Swapping residues in a minibinder against a DUF3885 protein

The target is a DUF3885 domain-containing protein from Pseudomonadota.

Target sequence: MLESTSMIEQAFQVFGKNSFQNAIFYSNQQCLRFELSEGSEEASYVKMFTSALNKSTQIIDTIFEKSEKISICFAFPGDSYLSNFSVFKELKELQIDIPKNNFKLREWVEDDEWNRNYLFFNINKSELHKIIFGKLGTELGIKPSFWFDLYIYDINLGVLVHPYDDRGMDVVGTNKFMIKRLYKQYHSSLLDYDVNVMREWFGAL

Starting binder: DAQERFDALFRELLREVTRLEQHPDYAAAERGTADPEALAEIRKIERRIEDLLEELMPAMKAIYDEGRQ

Structure prediction before any mutation:
């Protein structure tokens, strides 16, 4: 009971609840937005997917290289058990085991007139690549995949990663040293549209 | 085991994608201006990437099947 509430409360306290919602780059400061898939109008879905998979995995593996505990938040809309059933079915196809000690939150979203459900749990680091694969494949029709929102974080590290689809990924958090290091190391992968804002925060190379 | 096979395929896929994207003639191949020999090499890497992706999907299913055993 107390430990369950503590995990969700800690995550919201460290990152802010808005970091577990949509468009988190624009509701945060000193954060990053990466462009994952690159290509001409003629790029195949295979090129788009595998490029995004490579880029996101390199960045995510760098972030969590020394992490002992990695946490996942899945977020999805819905009021019924059918929504929950769909989530668990898709995770099972990916061979992702949700531990019994998981944490749930349900929040009414007035603008959508639907609930937003949050599912929090810790994973073994060996599960990350399957989760990245599943998330990036959704918009490209690559299976197995899942449609719900993904947030990957390490509470002690103070970094949260949100790959929102095969096109992009946001990094937010309190660990400004690591985020500035990622800015420098992966500068060529930053989204051009937002690079001027990030340059004001972190400086020129 | 099935997890080890998945991990190996995943690493190999990413290695080949890196090899493709860092290839000195990659930009020229995308523009259609690469030498025929360079283009052939790039197309071979691309076919390898496609083959690895096609192997990776059933490798994930094998993990699930072994987990049921």
């Amino acid at each position: 009971m107390l430990e369950s509430t503590s995990m969700i409360e800690q995550a919201f306290q460290v990152f802010g609840k808005n970091s577990f919602q949509n468009a988190i780059f624009y509701s945060n400061q000193q954060c990053l937005r990466f462009e994952l898939s690159e290509g001409s109008e003629e790029a195949s879905y295979v090129k788009m997917f595998t490029s995004a998979l490579n880029k996101s995995t390199q960045i995510i593996d760098t972030i969590f290289e020394k992490s002992e505990k990695i946490s996942i938040c899945f977020a999805f809309p819905g009021d019924s058990y059918l929504s929950n059933f769909s989530v668990f079915k898709e995770l099972k196809e990916l061979q992702i085991d949700i531990p019994k000690n998981n944490f749930k939150l349900r929040e009414w979203v007035e603008d959508d007139e639907w609930n937003r459900n949050y599912l929090f749990f810790n994973i073994n680091k060996s599960e990350l690549h399957k989760i990245i694969f599943g998330k990036l494949g959704t918009e490209l029709g690559i299976k197995p995949s899942f449609w719900f929102d993904l947030y990957i974080y390490d509470i002690n590290l103070g970094v949260l990663v949100h790959p929102y689809d095969d096109r992009g990924m946001d990094v937010v958090g309190t660990n400004k040293f690591m985020i500035k290091r990622l800015y420098k190391q992966y500068h060529s992968s930053l989204l051009d549209y937002d690079v001027n804002v990030m340059r004001e925060w972190f400086g020129a190379l | 085991d099935a997890q080890e096979r998945f991990d190996a395929l995943f690493r190999e896929l990413l290695r080949e994608v890196t090899r493709l994207e860092q290839h000195p003639d990659y930009a020229a191949a995308e523009r259609g201006t690469a030498d025929p020999e360079a283009l052939a090499e790039i197309r071979k890497i691309e076919r390898r990437i496609e083959d690895l992706l096609e192997e990776l999907m059933p490798a994930m299913k094998a993990i699930y099947d072994e987990g049921r055993q």

Nothing here is measured: all structures and effects on binding are computed predictions.

1. After Phe6Leu and Leu56Glu, the binder is predicted to bind far more loosely than the starting design, our first incumbent. Originally, binder Phe6 rests against target His129 and Lys130, and binder Leu56 against target Phe133. The mutant cannot be placed reliably. Shrinking one hydrophobic side chain and charging another could both hurt, and their effects cannot be separated.

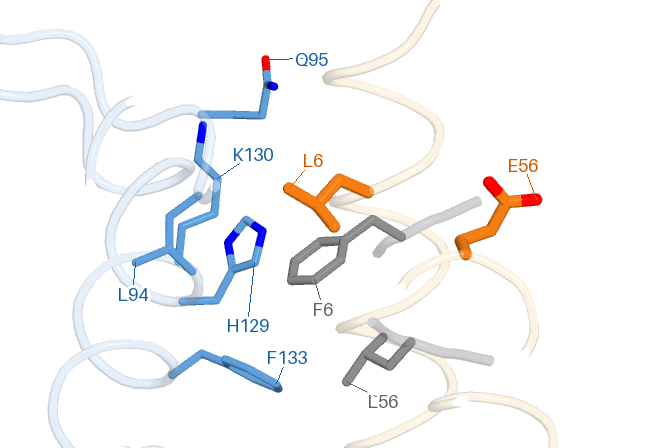
Phe6Leu and Leu56Glu, with old side chains gray, new ones orange, and target residues including His129, Lys130 and Phe133 blue. Dashes in these pictures mark polar contacts in a single prediction; a bond that most other predictions lack is treated as absent in the text.

2. Pairing Phe6Tyr with Phe10Leu in the binding region is predicted to strongly disfavor binding. The incumbent's Phe10 lies against target Leu53, Thr57 and His129, a surface leucine may cover poorly. With no trustworthy model of this complex, the added hydroxyl at binder position 6 is also a suspect.

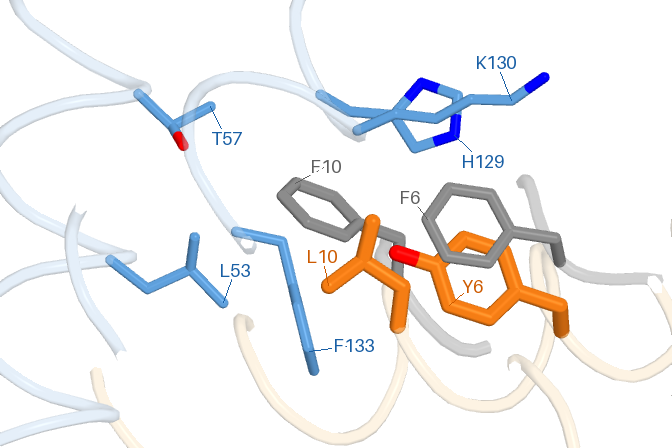
Phe6Tyr and Phe10Leu with target Leu53, Thr57, His129 and Lys130.

3. Predicted binding under Gln3Glu, Phe6Glu, Glu30Tyr and Ile63Asp is severely impaired. These swaps remove the Phe6 ring, the charge that pairs with target Lys47, and the isoleucine side chain touching target Gln95. No dependable binding arrangement emerges, so the blame cannot be divided.

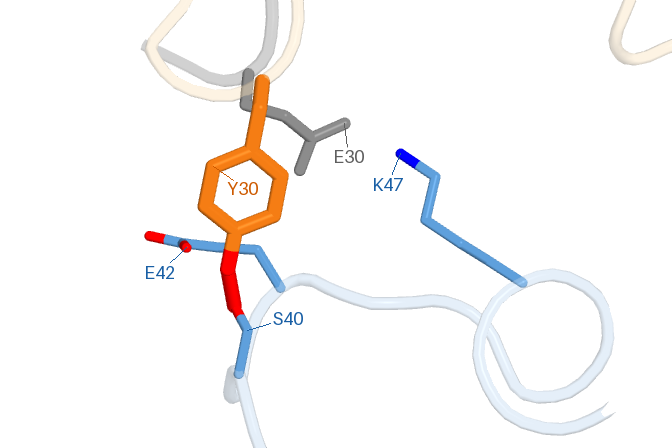
Glu30Tyr with target Ser40, Glu42 and Lys47.

4. The Met60Tyr mutant's affinity is estimated to be lower than the incumbent's. Tyrosine keeps methionine's contacts with target Lys130, Phe133 and Pro144 and adds a hydrogen bond to the Lys130 backbone. Binder Ile63 stops packing against target Gln95, but other contacts form, so the contacts do not clearly explain the drop.

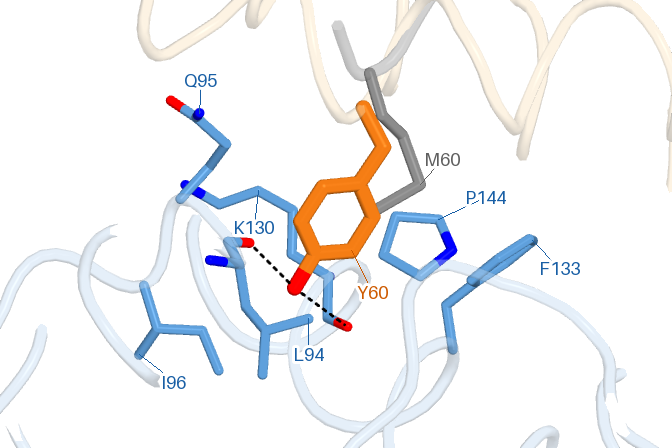
Met60Tyr with target Gln95, Lys130, Phe133 and Pro144.

5. After Lys61Gln, the binder is predicted to bind tighter. This third-helix lysine has no lasting partner, whereas glutamine reaches target Pro144. Binder Tyr64 also settles against target Leu94 and Pro144, and binder Phe6 meets target Phe133. That packing may outweigh the losses, which include binder Glu46's salt bridge to target Lys47. This mutant becomes the incumbent.

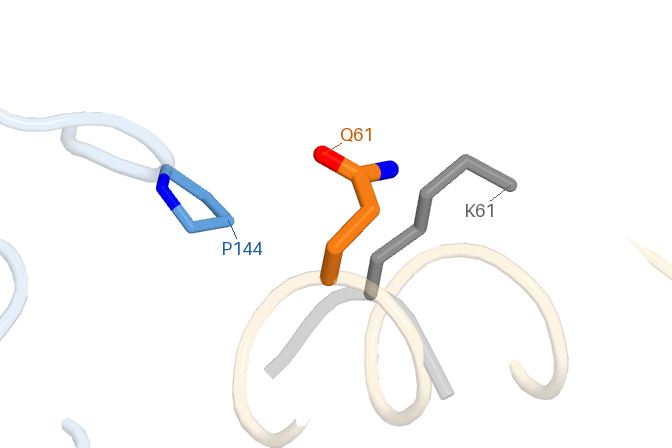
Lys61Gln beside target Pro144, with the old binder overlaid on the new pose.

6. Leu14Phe, in the binder's first helix, is expected to strongly disfavor binding. Leucine fits against target Leu53, Asn54 and Thr57. The larger, rigid ring may crowd that spot, though there is no reliable pose to check this against.

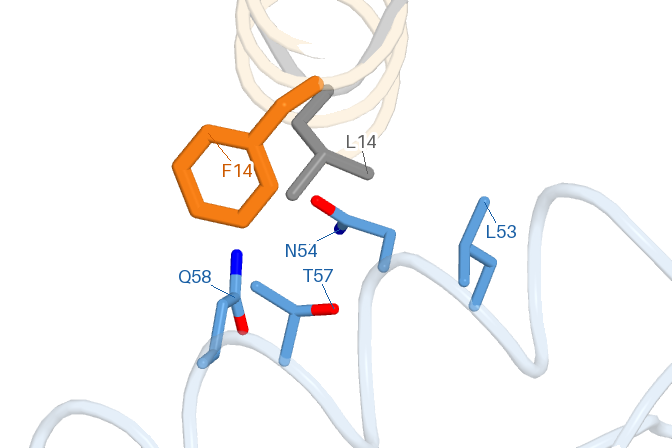
Leu14Phe with target Leu53, Asn54, Thr57 and Gln58.

7. Modelled binding under Phe10Leu and Ile49Val is much weaker. Binder Val49 still touches target Thr50. Binder Leu10 keeps target Leu53 and His129 but loses Thr57 and Phe133, while binder Phe6 leaves target His129. The lost ring is the likelier cause, consistent with mutant 2, although neither mutant isolates it.

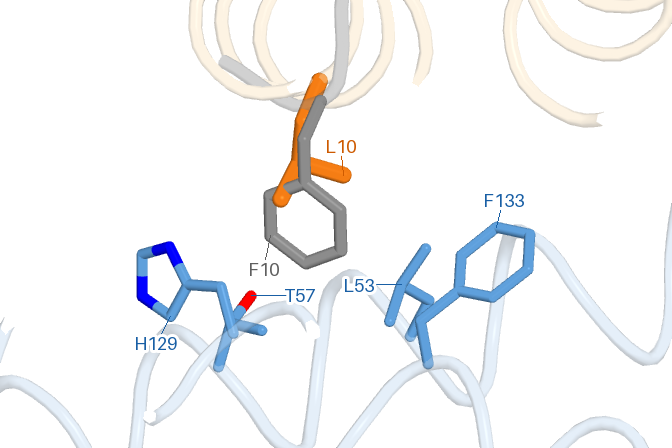
Phe10Leu with target Leu53, Thr57, His129 and Phe133.

8. The Tyr64Asp mutant's affinity is estimated to be far below the incumbent's. Near the end of the third helix, tyrosine hydrogen bonds to target Glu90 and leans on Glu93, Leu94 and Pro144. Aspartate holds none of these contacts. A short, negative side chain probably suits these acidic neighbors poorly.

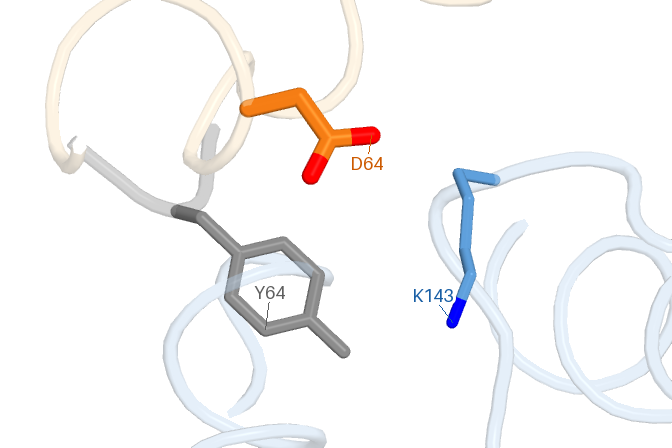
Tyr64Asp with target Lys143, the old binder overlaid on the new pose.

9. After Tyr26Ser and Gly67Thr, the binder is expected to bind far more loosely. Binder Tyr26 only grazes target Lys47, and binder Gly67 only brushes target Lys92, Glu93 and Gln95. The mutant's placement is uncertain, and such light contacts do not explain the result. The binder's own fold may be affected.

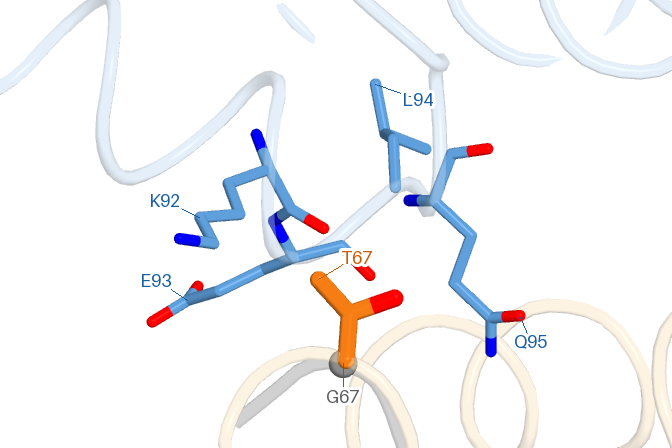
Gly67Thr overlaid on the earlier pose, with target Lys92, Glu93 and Gln95.

10. Combining Phe6Gly and Met60Phe at the interface is predicted to heavily disfavor binding. Binder Phe60 retains most of methionine's partners, but glycine gives up target His129, Lys130 and Phe133. Glycine also tends to destabilize helices, so it is the more plausible culprit, though it is not tested alone.

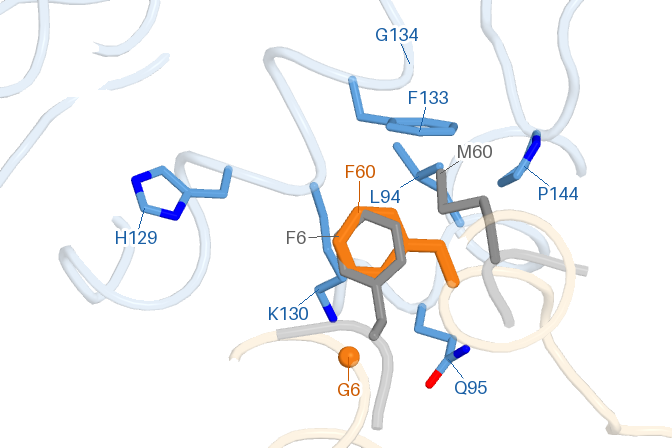
Phe6Gly and Met60Phe with target His129, Lys130, Phe133 and Pro144.

11. Computed binding under Tyr64His is impaired. Histidine touches and hydrogen bonds to target Glu93, but lacks tyrosine's contacts with target Glu90, Leu94 and Pro144. The smaller, more polar ring seems only a partial substitute in this setting, though it costs less than aspartate.

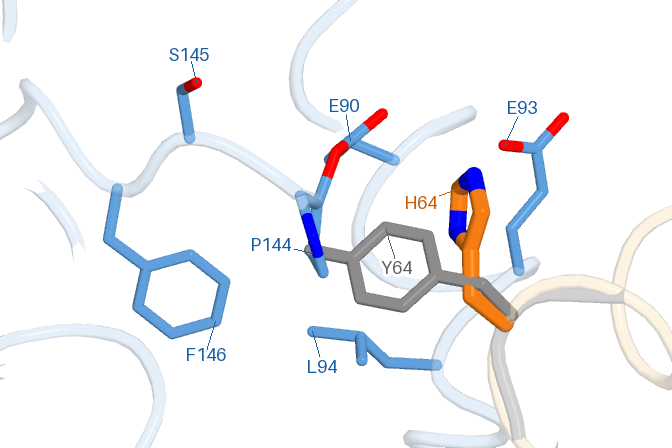
Tyr64His with target Glu90, Glu93, Leu94 and Pro144.

12. With Leu13Met, Ile49Leu, Glu50Gln and Tyr64Ser, estimated affinity is far lower than the incumbent's. Binder Met13 stays on target Thr50, while binder Leu49 hardly reaches it, and binder position 50 still only skims target Val46. Serine exchanges tyrosine's partners for packing and hydrogen bonds with target Gln95. Poorer packing at binder positions 49 and 64 may both contribute.

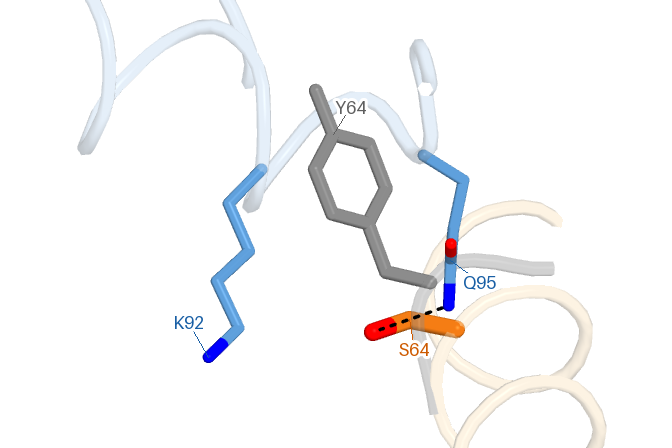
Tyr64Ser with target Lys92 and Gln95, the old binder overlaid on the new pose.

13. After Gln3Asp, the binder is predicted to bind more loosely. A salt bridge to target Lys130 replaces glutamine's hydrogen bond and packing there. Meanwhile, binder Tyr64 leaves target Leu94 and Pro144, and binder Ile63 loses its backbone hydrogen bond to target Gln95. The charge pair apparently does not repay those losses.

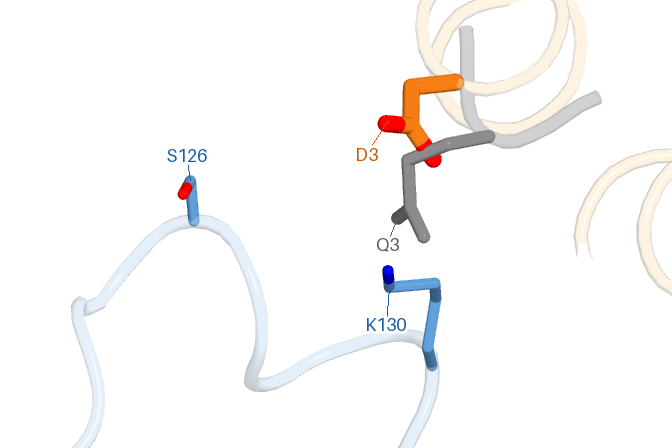
Gln3Asp with target Ser126 and Lys130.

14. Asp7Leu with Phe10Tyr, both in the first helix, is predicted to favor binding. Aspartate scarcely meets target Ser126, whereas leucine lies against target His129. Tyrosine keeps a ring on target Leu53, Thr57 and His129, losing Phe133 but hydrogen bonding to Thr57. The added nonpolar contact, the hydroxyl or both could be responsible. Both swaps join Gln61 in the incumbent.

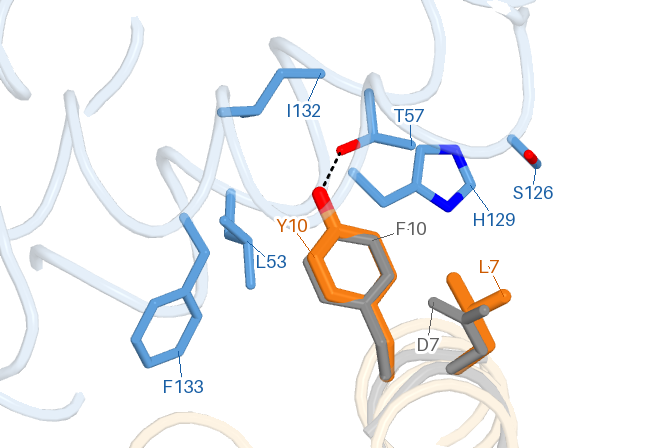
Asp7Leu and Phe10Tyr with target Leu53, Thr57, Ser126 and His129.

15. Predicted binding under Leu53Tyr, Met57Lys, Met60Tyr and Tyr64Ala is improved, and all four are kept. Binder Tyr53 extends from target Val46 and Phe49 onto Tyr45 and Thr50, while binder Lys57 still touches target Ile142. Binder Tyr60 leaves target Lys130, keeps Leu94, Phe133 and Pro144, adds Gly134, Ile142 and Lys143, and hydrogen bonds to the Pro144 backbone. Binder Ala64 retains target Glu93 and Pro144. Met60Tyr alone fares worse in mutant 4, as do other replacements of binder Tyr64, so context seems to matter. Perhaps alanine makes room for the new ring one helical turn away.

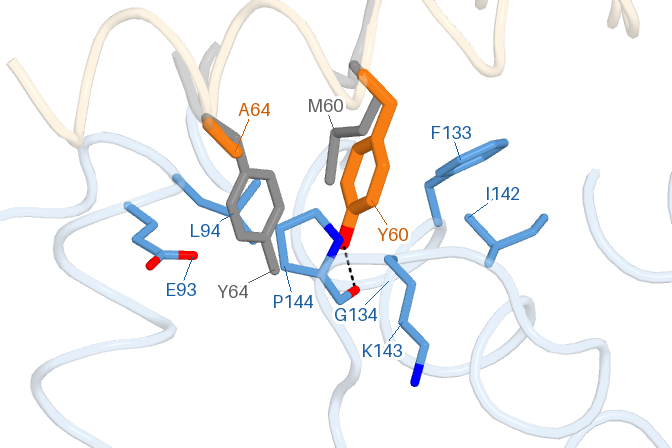
Met60Tyr and Tyr64Ala with target Glu93, Leu94, Phe133, Ile142 and Pro144.

Mutant 15 is the best design overall and is predicted to bind far better than the start. It carries Asp7Leu, Phe10Tyr, Leu53Tyr, Met57Lys, Met60Tyr, Lys61Gln and Tyr64Ala.

Final binder: DAQERFLALYRELLREVTRLEQHPDYAAAERGTADPEALAEIRKIERRIEDLYEELKPAYQAIADEGRQ

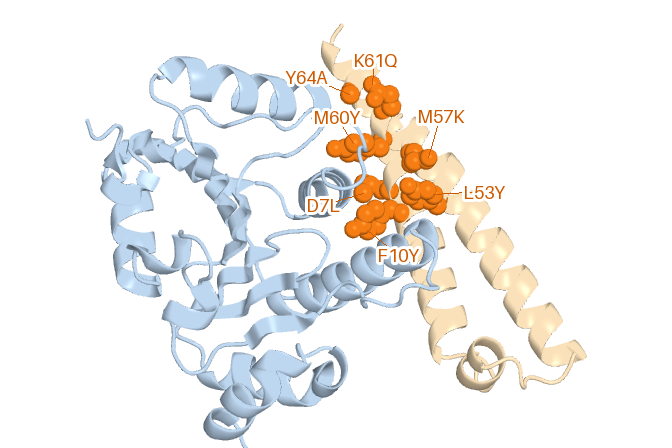
The final complex, with the target pale blue, the binder pale orange and changed side chains as orange spheres.

On the binder's first helix, the predictions favor aromatic rings at positions 6 and 10 and leucines at 7 and 14, together covering target Leu53, Thr57, His129 and Phe133. Polar contacts surround this patch: binder Gln3, Thr18 and Glu21 make hydrogen bonds, and binder Glu30 and Glu46, on the other helices, pair with target Lys47.

On the third helix, they favor keeping binder Ile49, Leu56 and Ile63, with glutamine at 61. Tyrosine at 53, facing target Tyr45 and Phe49, and tyrosine at 60, against the target's Pro144 loop, are supported only as a set with binder Lys57 and Ala64.

The predictions argue against shrinking binder positions 6 or 10, or placing phenylalanine at 14 or aspartate at 3 or 64, though the evidence at 6 and 10 comes from combined swaps. They also suggest caution about gaining a hydrogen bond or salt bridge at the expense of existing packing.